# Designing a minibinder against bacterial 5-formyltetrahydrofolate cyclo-ligase

The chosen site on bacterial 5-formyltetrahydrofolate cyclo-ligase posed a mixed chemical problem. An exposed strand edge offered backbone hydrogen bonds, while the surrounding loops and helices placed nonpolar side chains among polar and charged ones. A 69-residue minibinder had to accommodate all of them on one face.

Target sequence: MSKRSIRAQFLAERKSCPVDICISLSAEIQQRFLRSKLFYYAECLALYSAIHNEVLTDTVSRRALEVGKTLVYPRIKDDVLEFVEVLSQADLAPGAFGVLEPQGDRLVPTEMLDLIVVPGVVFDQVGHRLGYGRGYYDRTLTVCRADCVKVGFAYDFQLTASLPSAEHDKALSVLMTESCTIDFTA

Starting binder: MREELVYEFDSSDYDARVYRQDDGRMAARLRDKKSGRVLFLYFYESYLSRDEAQDLIDRFYNRLFKPDR

Predicted structure:
Amino acid sequence: MSKRSIRAQFLAERKSCPVDICISLSAEIQQRFLRSKLFYYAECLALYSAIHNEVLTDTVSRRALEVGKTLVYPRIKDDVLEFVEVLSQADLAPGAFGVLEPQGDRLVPTEMLDLIVVPGVVFDQVGHRLGYGRGYYDRTLTVCRADCVKVGFAYDFQLTASLPSAEHDKALSVLMTESCTIDFTA
Amino acid sequence: MREELVYEFDSSDYDARVYRQDDGRMAARLRDKKSGRVLFLYFYESYLSRDEAQDLIDRFYNRLFKPDR
Repeated sequence: MSKRSIRAQFLAERKSCPVDICISLSAEIQQRFLRSKLFYYAECLALYSAIHNEVLTDTVSRRALEVGKTLVYPRIKDDVLEFVEVLSQADLAPGAFGVLEPQGDRLVPTEMLDLIVVPGVVFDQVGHRLGYGRGYYDRTLTVCRADCVKVGFAYDFQLTASLPSAEHDKALSVLMTESCTIDFTA
Repeated sequence: MREELVYEFDSSDYDARVYRQDDGRMAARLRDKKSGRVLFLYFYESYLSRDEAQDLIDRFYNRLFKPDR
């Protein structure tokens, strides 16, 4: 099945998930992450701003600021993501396509990220993901440090057996769903 | 670091070993027999019955190793 067909199928399934269910599942996933050693040891943490029933990251965002982590969000520049430190949710405002983007100039090099939480439409058995088709995160993951933990947040229904992927695609380190955490680095 | 084997599952499709980790949480080593690929699943519950563990493993096996639908 083509990437386009797979993407459309899984986007439709996510869109059909009732918003209150998505909120409840997001709360569970975020709570599991907040209790993990992954969150505890990350000093510089990148999150995404959720759109279209993606797993929410707002609870993680607030806790990260509360405990004094360096919290960064992506902004699109010249076909790549740059990361900008935020000090509160008020530092985010609608950008391209209505996605919240950081407004300041506190740029943080991608190489400083200890952990990045990535969005996706579907995730497979080797930790590859299919996004919206622009490759922003695929390119970003190639420049992260080797020890940067690459975490996906997903609902159970976003899992699939295999995706058509290039050998150069960077796999996630960990995928967290409402039911369990899958470790791809072992 | 020390893990205690709690359950073993062996089906026509996969084998899996469920361990209790030294912090009390449970984890599974899931191996697909056809490909030989291994996944490590970390459960959130401190206790899972044999049936509960099998149900979780079956769900993840079906999603991650069986063809999509």

The structures and the effects on binding all came from a prediction model, so they are plausible estimates rather than measurements.

In the starting complex, the binder's fourth strand paired with the target's strand at Thr181 and Asp183. The binder's helix lay against the target's Gln125, Asp156 and Leu159. Each mutant carried one swap and was compared with the current lead, which at first was the starting design.

## 1. F65I

Model output for F65I indicated severely impaired binding to the target. Phe65, in the binder's helix, had packed against the target's Gln125, but with isoleucine no reliable complex emerged. A flat ring can lie along a glutamine side chain, and the shorter, branched isoleucine may have been unable to do so. The starting design remained the current lead.

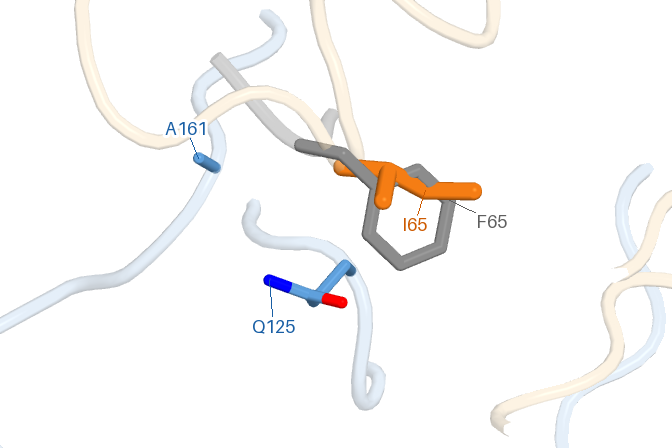
The F65I swap near the target's Gln125 and Ala161, with the old side chain in gray, the new one in orange and target residues in blue. These views use one predicted model apiece and draw its polar contacts as dashes; only those that persist from model to model count as bonds in the text.

## 2. L64I

The L64I variant showed far poorer predicted binding and was dropped. The binder's Leu64 had packed against the target's Gln125 and Leu159 and hydrogen-bonded to Gln125 through its backbone. The mutant could not be placed with confidence. Isoleucine is just as hydrophobic but branches closer to the backbone, which suggested that shape mattered at this helical position.

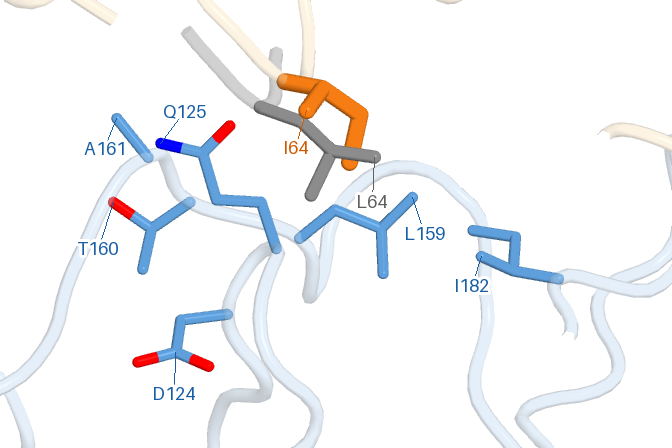
L64I among the target's Asp124, Gln125, Leu159, Thr160, Ala161 and Ile182.

## 3. Y44D

Y44D in the binder was expected to raise affinity for the target. Tyr44, in the loop after the fourth strand, had rested on the target's Arg32 and on Glu178 through Cys180. It had also hydrogen-bonded to Thr181 and to the backbone of Thr177 and Cys180.

Asp44 gave up that network and instead packed against the target's Arg32 and Arg35, forming salt bridges with both. Matching their positive charge apparently outweighed the lost contacts, even though the binder's Arg25 now sat near the like-charged Arg35. This mutant became the current lead.

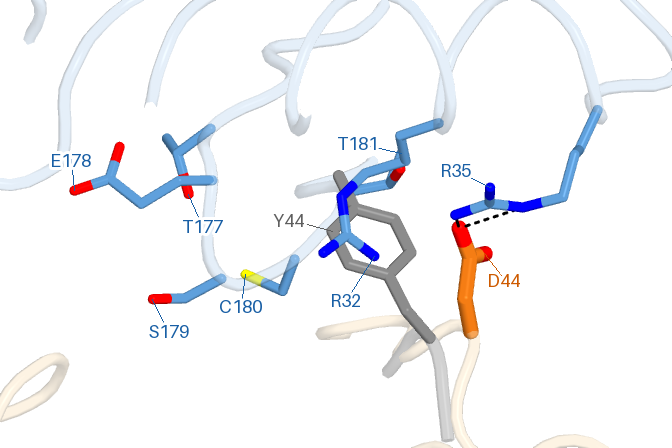
Y44D with the target's Arg32, Arg35 and the stretch from Thr177 to Thr181.

## 4. L56F

For L56F, the model pointed to impaired binding, and the swap was not kept. Leucine and phenylalanine at this position in the binder's helix both only grazed the target's Ser179. Elsewhere, the binder's Arg63 lost a hydrogen bond to the backbone of the target's Phe157. The larger ring might have disturbed the binder's own packing, but the contacts offered no clear cause.

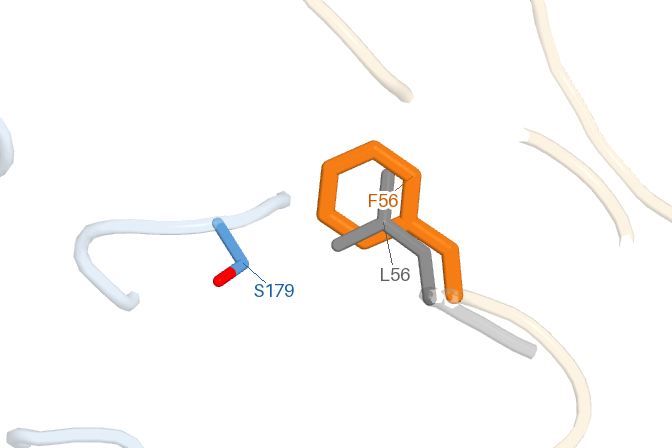
L56F beside the target's Ser179.

## 5. L41Y

The L41Y variant was predicted to bind far more poorly and was discarded. Leu41, on the binder's pairing strand, had nestled against the target's Cys180 and Ile182, whereas the mutant had no dependable binding geometry. That nonpolar patch probably suited a compact aliphatic group better than a long ring tipped with a hydroxyl.

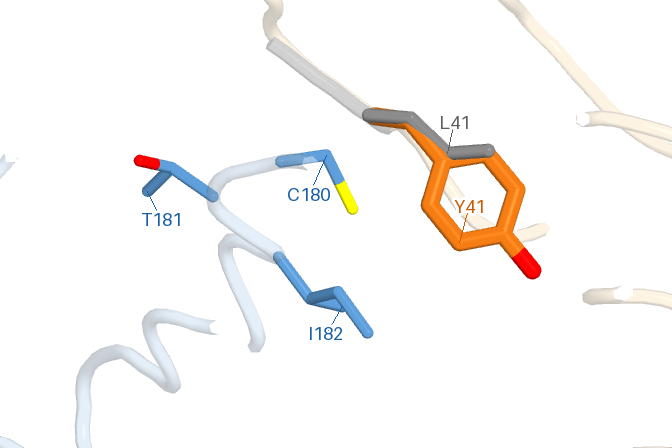
L41Y facing the target's Cys180, Thr181 and Ile182.

## 6. L39Y

L39Y was expected to lower affinity sharply, so the current lead stood. The binder's Leu39, on the same strand, had packed on the target's Phe184 in the starting design, but in the current lead it only brushed Gln125 and Ile182. With tyrosine, the model found no convincing pose. Such light contacts hardly explained the loss, although there may have been too little room for a ring.

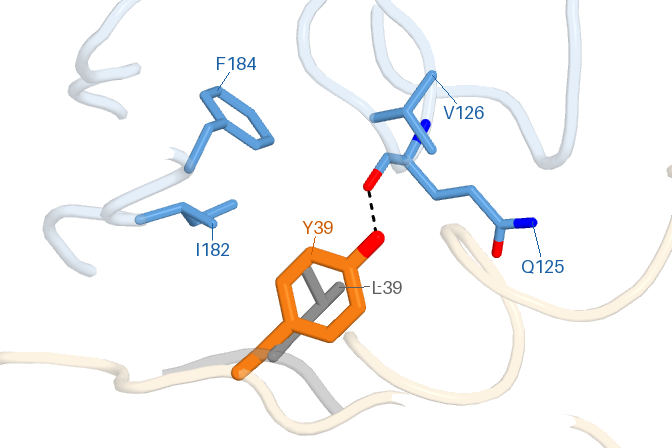
L39Y near the target's Gln125, Val126, Ile182 and Phe184.

## 7. Y42S

Model output for Y42S suggested essentially unaltered binding. The binder's Tyr42 had made a backbone-to-backbone hydrogen bond with the target's Thr181 and laid its ring on Asp183. Serine kept the bond and lost the packing, so the ring appeared dispensable. The binder's Arg63 again lost its bond to the target's Phe157, this time at no evident cost, making that loss a weak explanation for L56F. Tyr42 was retained.

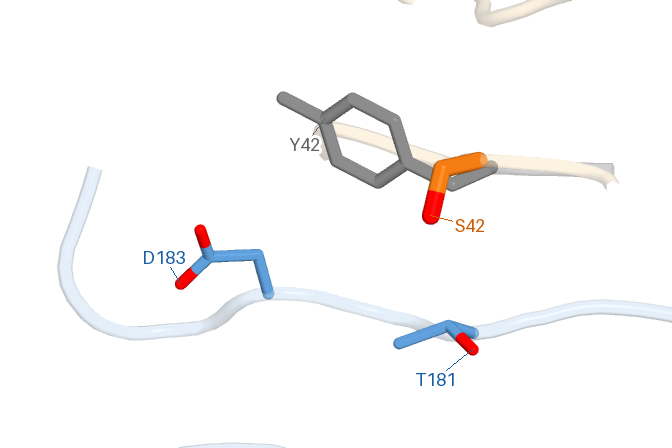
Y42S across from the target's Thr181 and Asp183.

## 8. Y42F

The Y42F variant showed about the same predicted binding as the current lead and did not replace it. Phenylalanine preserved both the backbone bond to the target's Thr181 and the packing on Asp183, while the bond from the binder's Arg63 to Phe157 was again absent. Together with Y42S, this implied that position 42 contributed mainly through its backbone.

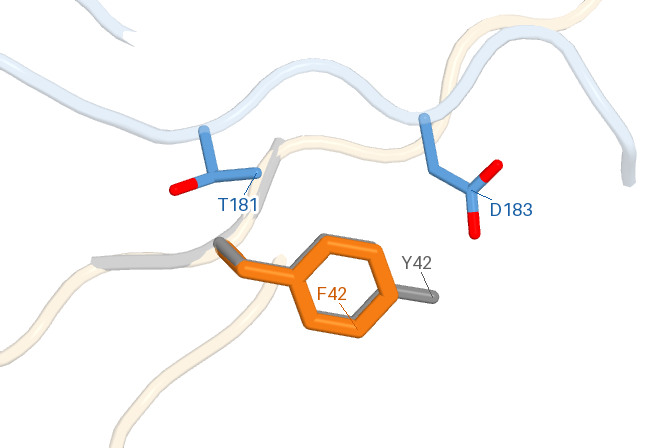
Y42F alongside the target's Thr181 and Asp183.

## 9. F65Y

F65Y in the binder was expected to reduce affinity greatly and was not carried forward. Tyr65 still packed on the target's Gln125, and it added a hydrogen bond to that residue and contact with Ala161. The binder's Leu39 gained packing on Gln125, while Leu64 reached the target's Thr160 and formed a backbone bond with Ala161. The binder's Arg25 also moved away from the target's Arg35.

However, the binder's Arg37 lost its hydrogen bond to Gln125, and Phe60 came off the target's Ser179. The new hydroxyl may have competed with Arg37 for the glutamine, and the added contacts evidently did not compensate.

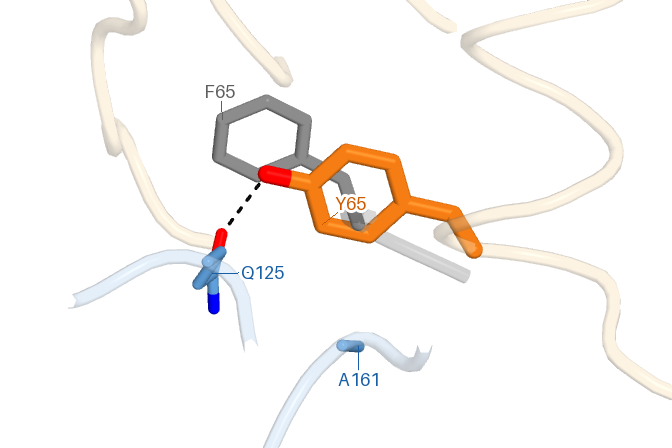
F65Y next to the target's Gln125 and Ala161.

## 10. L41E

For L41E, the model indicated heavily impaired binding, and Leu41 stayed. In place of leucine's packing on the target's Cys180 and Ile182, there was no trustworthy pose. Burying a carboxylate against those side chains would strip away its water without supplying a countercharge. As with tyrosine, a polar group seemed a poor match for this patch.

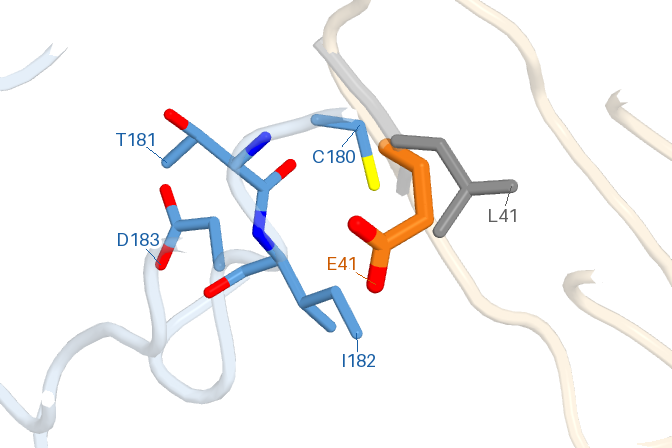
L41E laid onto the earlier design's pose, with the target's Cys180, Thr181, Ile182 and Asp183.

## 11. D44R

The D44R variant showed much poorer predicted binding and was rejected. The salt bridges from the binder's Asp44 to the target's Arg32 and Arg35 vanished, and Arg44 made only glancing contact with those residues, Glu28 and Ser179. The order at this position was thus aspartate, then tyrosine, then arginine, consistent with a positive patch that attracted an acid and repelled a base.

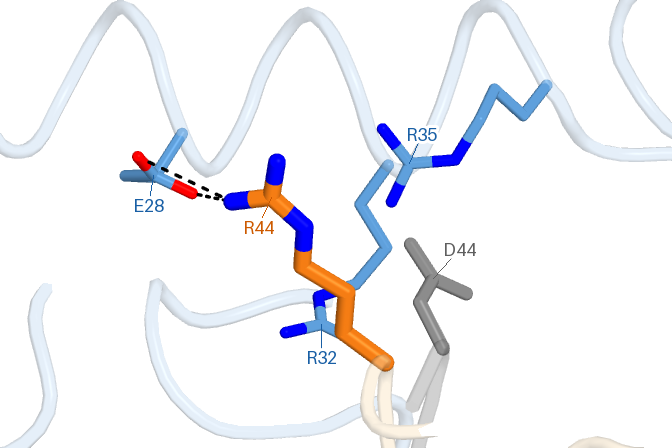
D44R near the target's Glu28, Arg32 and Arg35.

## 12. K66N

K66N was expected to leave affinity more or less intact. In the loop after the binder's helix, lysine and asparagine alike scarcely reached the target's Ala161. The side chain was probably surrounded mostly by water, where either polar residue would be comfortable. The current lead kept Lys66.

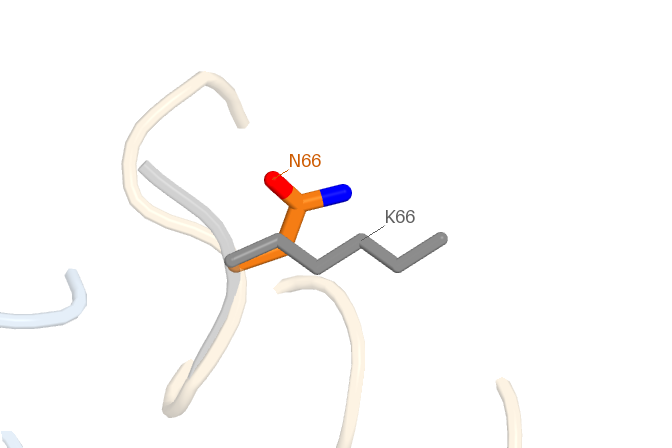
Close-up of K66N, with no target residue near enough to be drawn.

## 13. R37Y

Model output for R37Y pointed to weaker binding, and the swap was set aside. Arg37, on the binder's fourth strand, had hydrogen-bonded to the target's Gln125 and packed along both Gln125 and Val126. Tyrosine bonded to the Gln125 backbone instead and packed only on Val126. Farther off, the binder's Arg63 lost its bond to the target's Phe157, and Arg25 drew away from the target's Arg35. The long, flexible arginine presumably fitted around Gln125 better than a rigid ring.

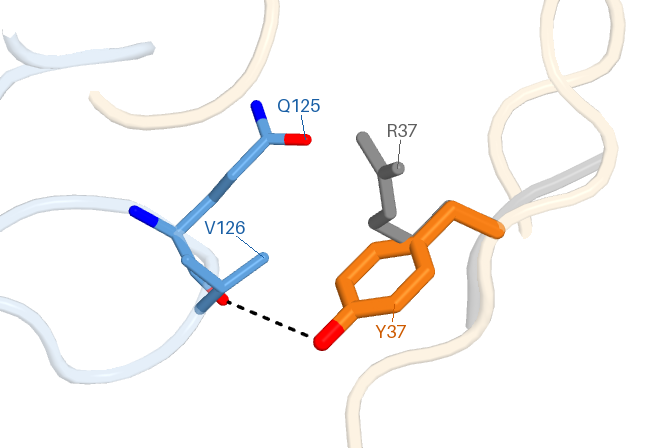
R37Y against the target's Gln125 and Val126.

## 14. L64D

The L64D variant was predicted to bind much more weakly and went no further. The binder's Leu64 had sat against the target's Gln125 and Leu159, but aspartate yielded no credible complex. A short, charged side chain would cover Leu159 poorly and is also less favorable in a helix. Since isoleucine had fared badly too, the position seemed to need both leucine's nonpolar character and its shape.

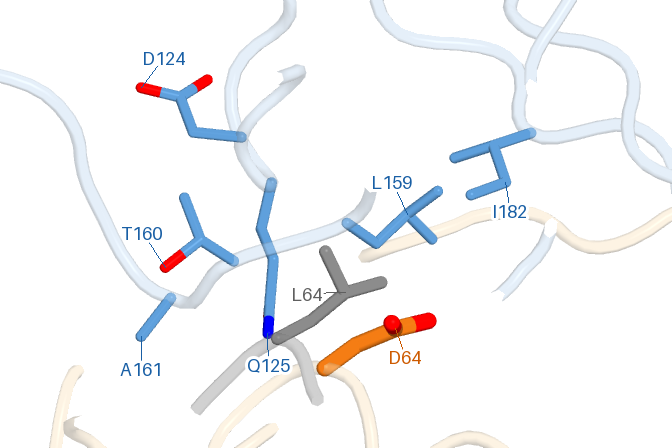
L64D surrounded by the target's Asp124, Gln125, Leu159, Thr160, Ala161 and Ile182.

## 15. F40H

F40H in the binder was expected to increase affinity for the target. Like Phe40, His40 made a backbone-to-backbone hydrogen bond with the target's Asp183 and packed on Ala186. The unchanged contacts did not account for the gain, though a smaller, more polar ring might sit more comfortably near the acidic Asp183. This mutant, which also carried Y44D, became the current lead.

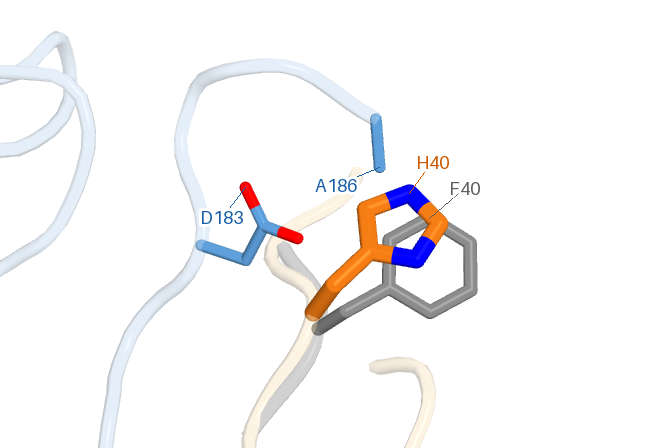
F40H beside the target's Asp183 and Ala186.

## 16. F65Y

Model output for F65Y, now on the His40 background, indicated impaired binding, though less severely than before. Tyr65 again kept phenylalanine's packing on the target's Gln125, adding a hydrogen bond to it and contact with Ala161. The binder's Leu39 and Leu64 gained packing on the target's Gln125 and Thr160, respectively.

Meanwhile, the binder's Leu41 slipped off the target's Cys180, Asp44 stopped packing on Arg32, and Arg37 once more lost its bond to Gln125. That repeated loss supported the idea of competition for the glutamine. Phe65 was retained.

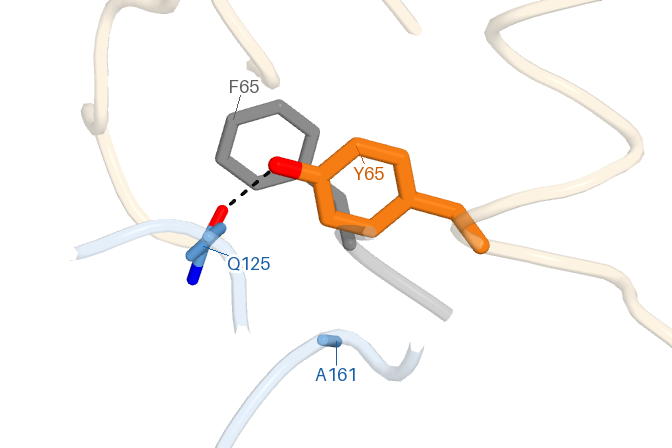
F65Y on the His40 background, with the target's Gln125 and Ala161.

## The final design

The best design carried Y44D and F40H. It was predicted to bind far better than the starting design, with a confidently modelled interface.

Final binder: MREELVYEFDSSDYDARVYRQDDGRMAARLRDKKSGRVLHLYFDESYLSRDEAQDLIDRFYNRLFKPDR

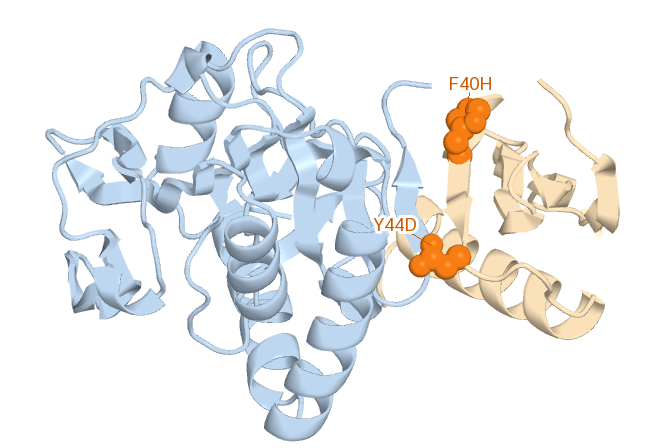
The whole final complex, with the target in pale blue, the binder in pale orange and the side chains changed by F40H and Y44D as orange spheres.

## What this target wants from a binder

The predictions favored a binder strand that paired with the target's Asp183 and Thr181 through the backbone of positions 40 and 42. Histidine was preferred to phenylalanine at 40, while tyrosine, phenylalanine and serine all served at 42. At position 44, they favored an acid facing the target's Arg32 and Arg35 and strongly disfavored arginine.

The nonpolar center of the modelled interface relied on the binder's Leu41 against the target's Cys180 and Ile182, and on Leu64 against Gln125 and Leu159. Around Gln125, the predictions favored arginine at binder position 37 and phenylalanine at 65. The binder's Phe43 and Phe60 added packing, and its Arg59 formed a salt bridge with the target's Asp156, but these positions were never varied.

The predictions argued against polar or charged groups at 41, isoleucine or aspartate at 64, isoleucine or tyrosine at 65, and aromatic replacements at 37, 39 and 56. Across this site, complementary charge and shape appeared to matter more than added contacts.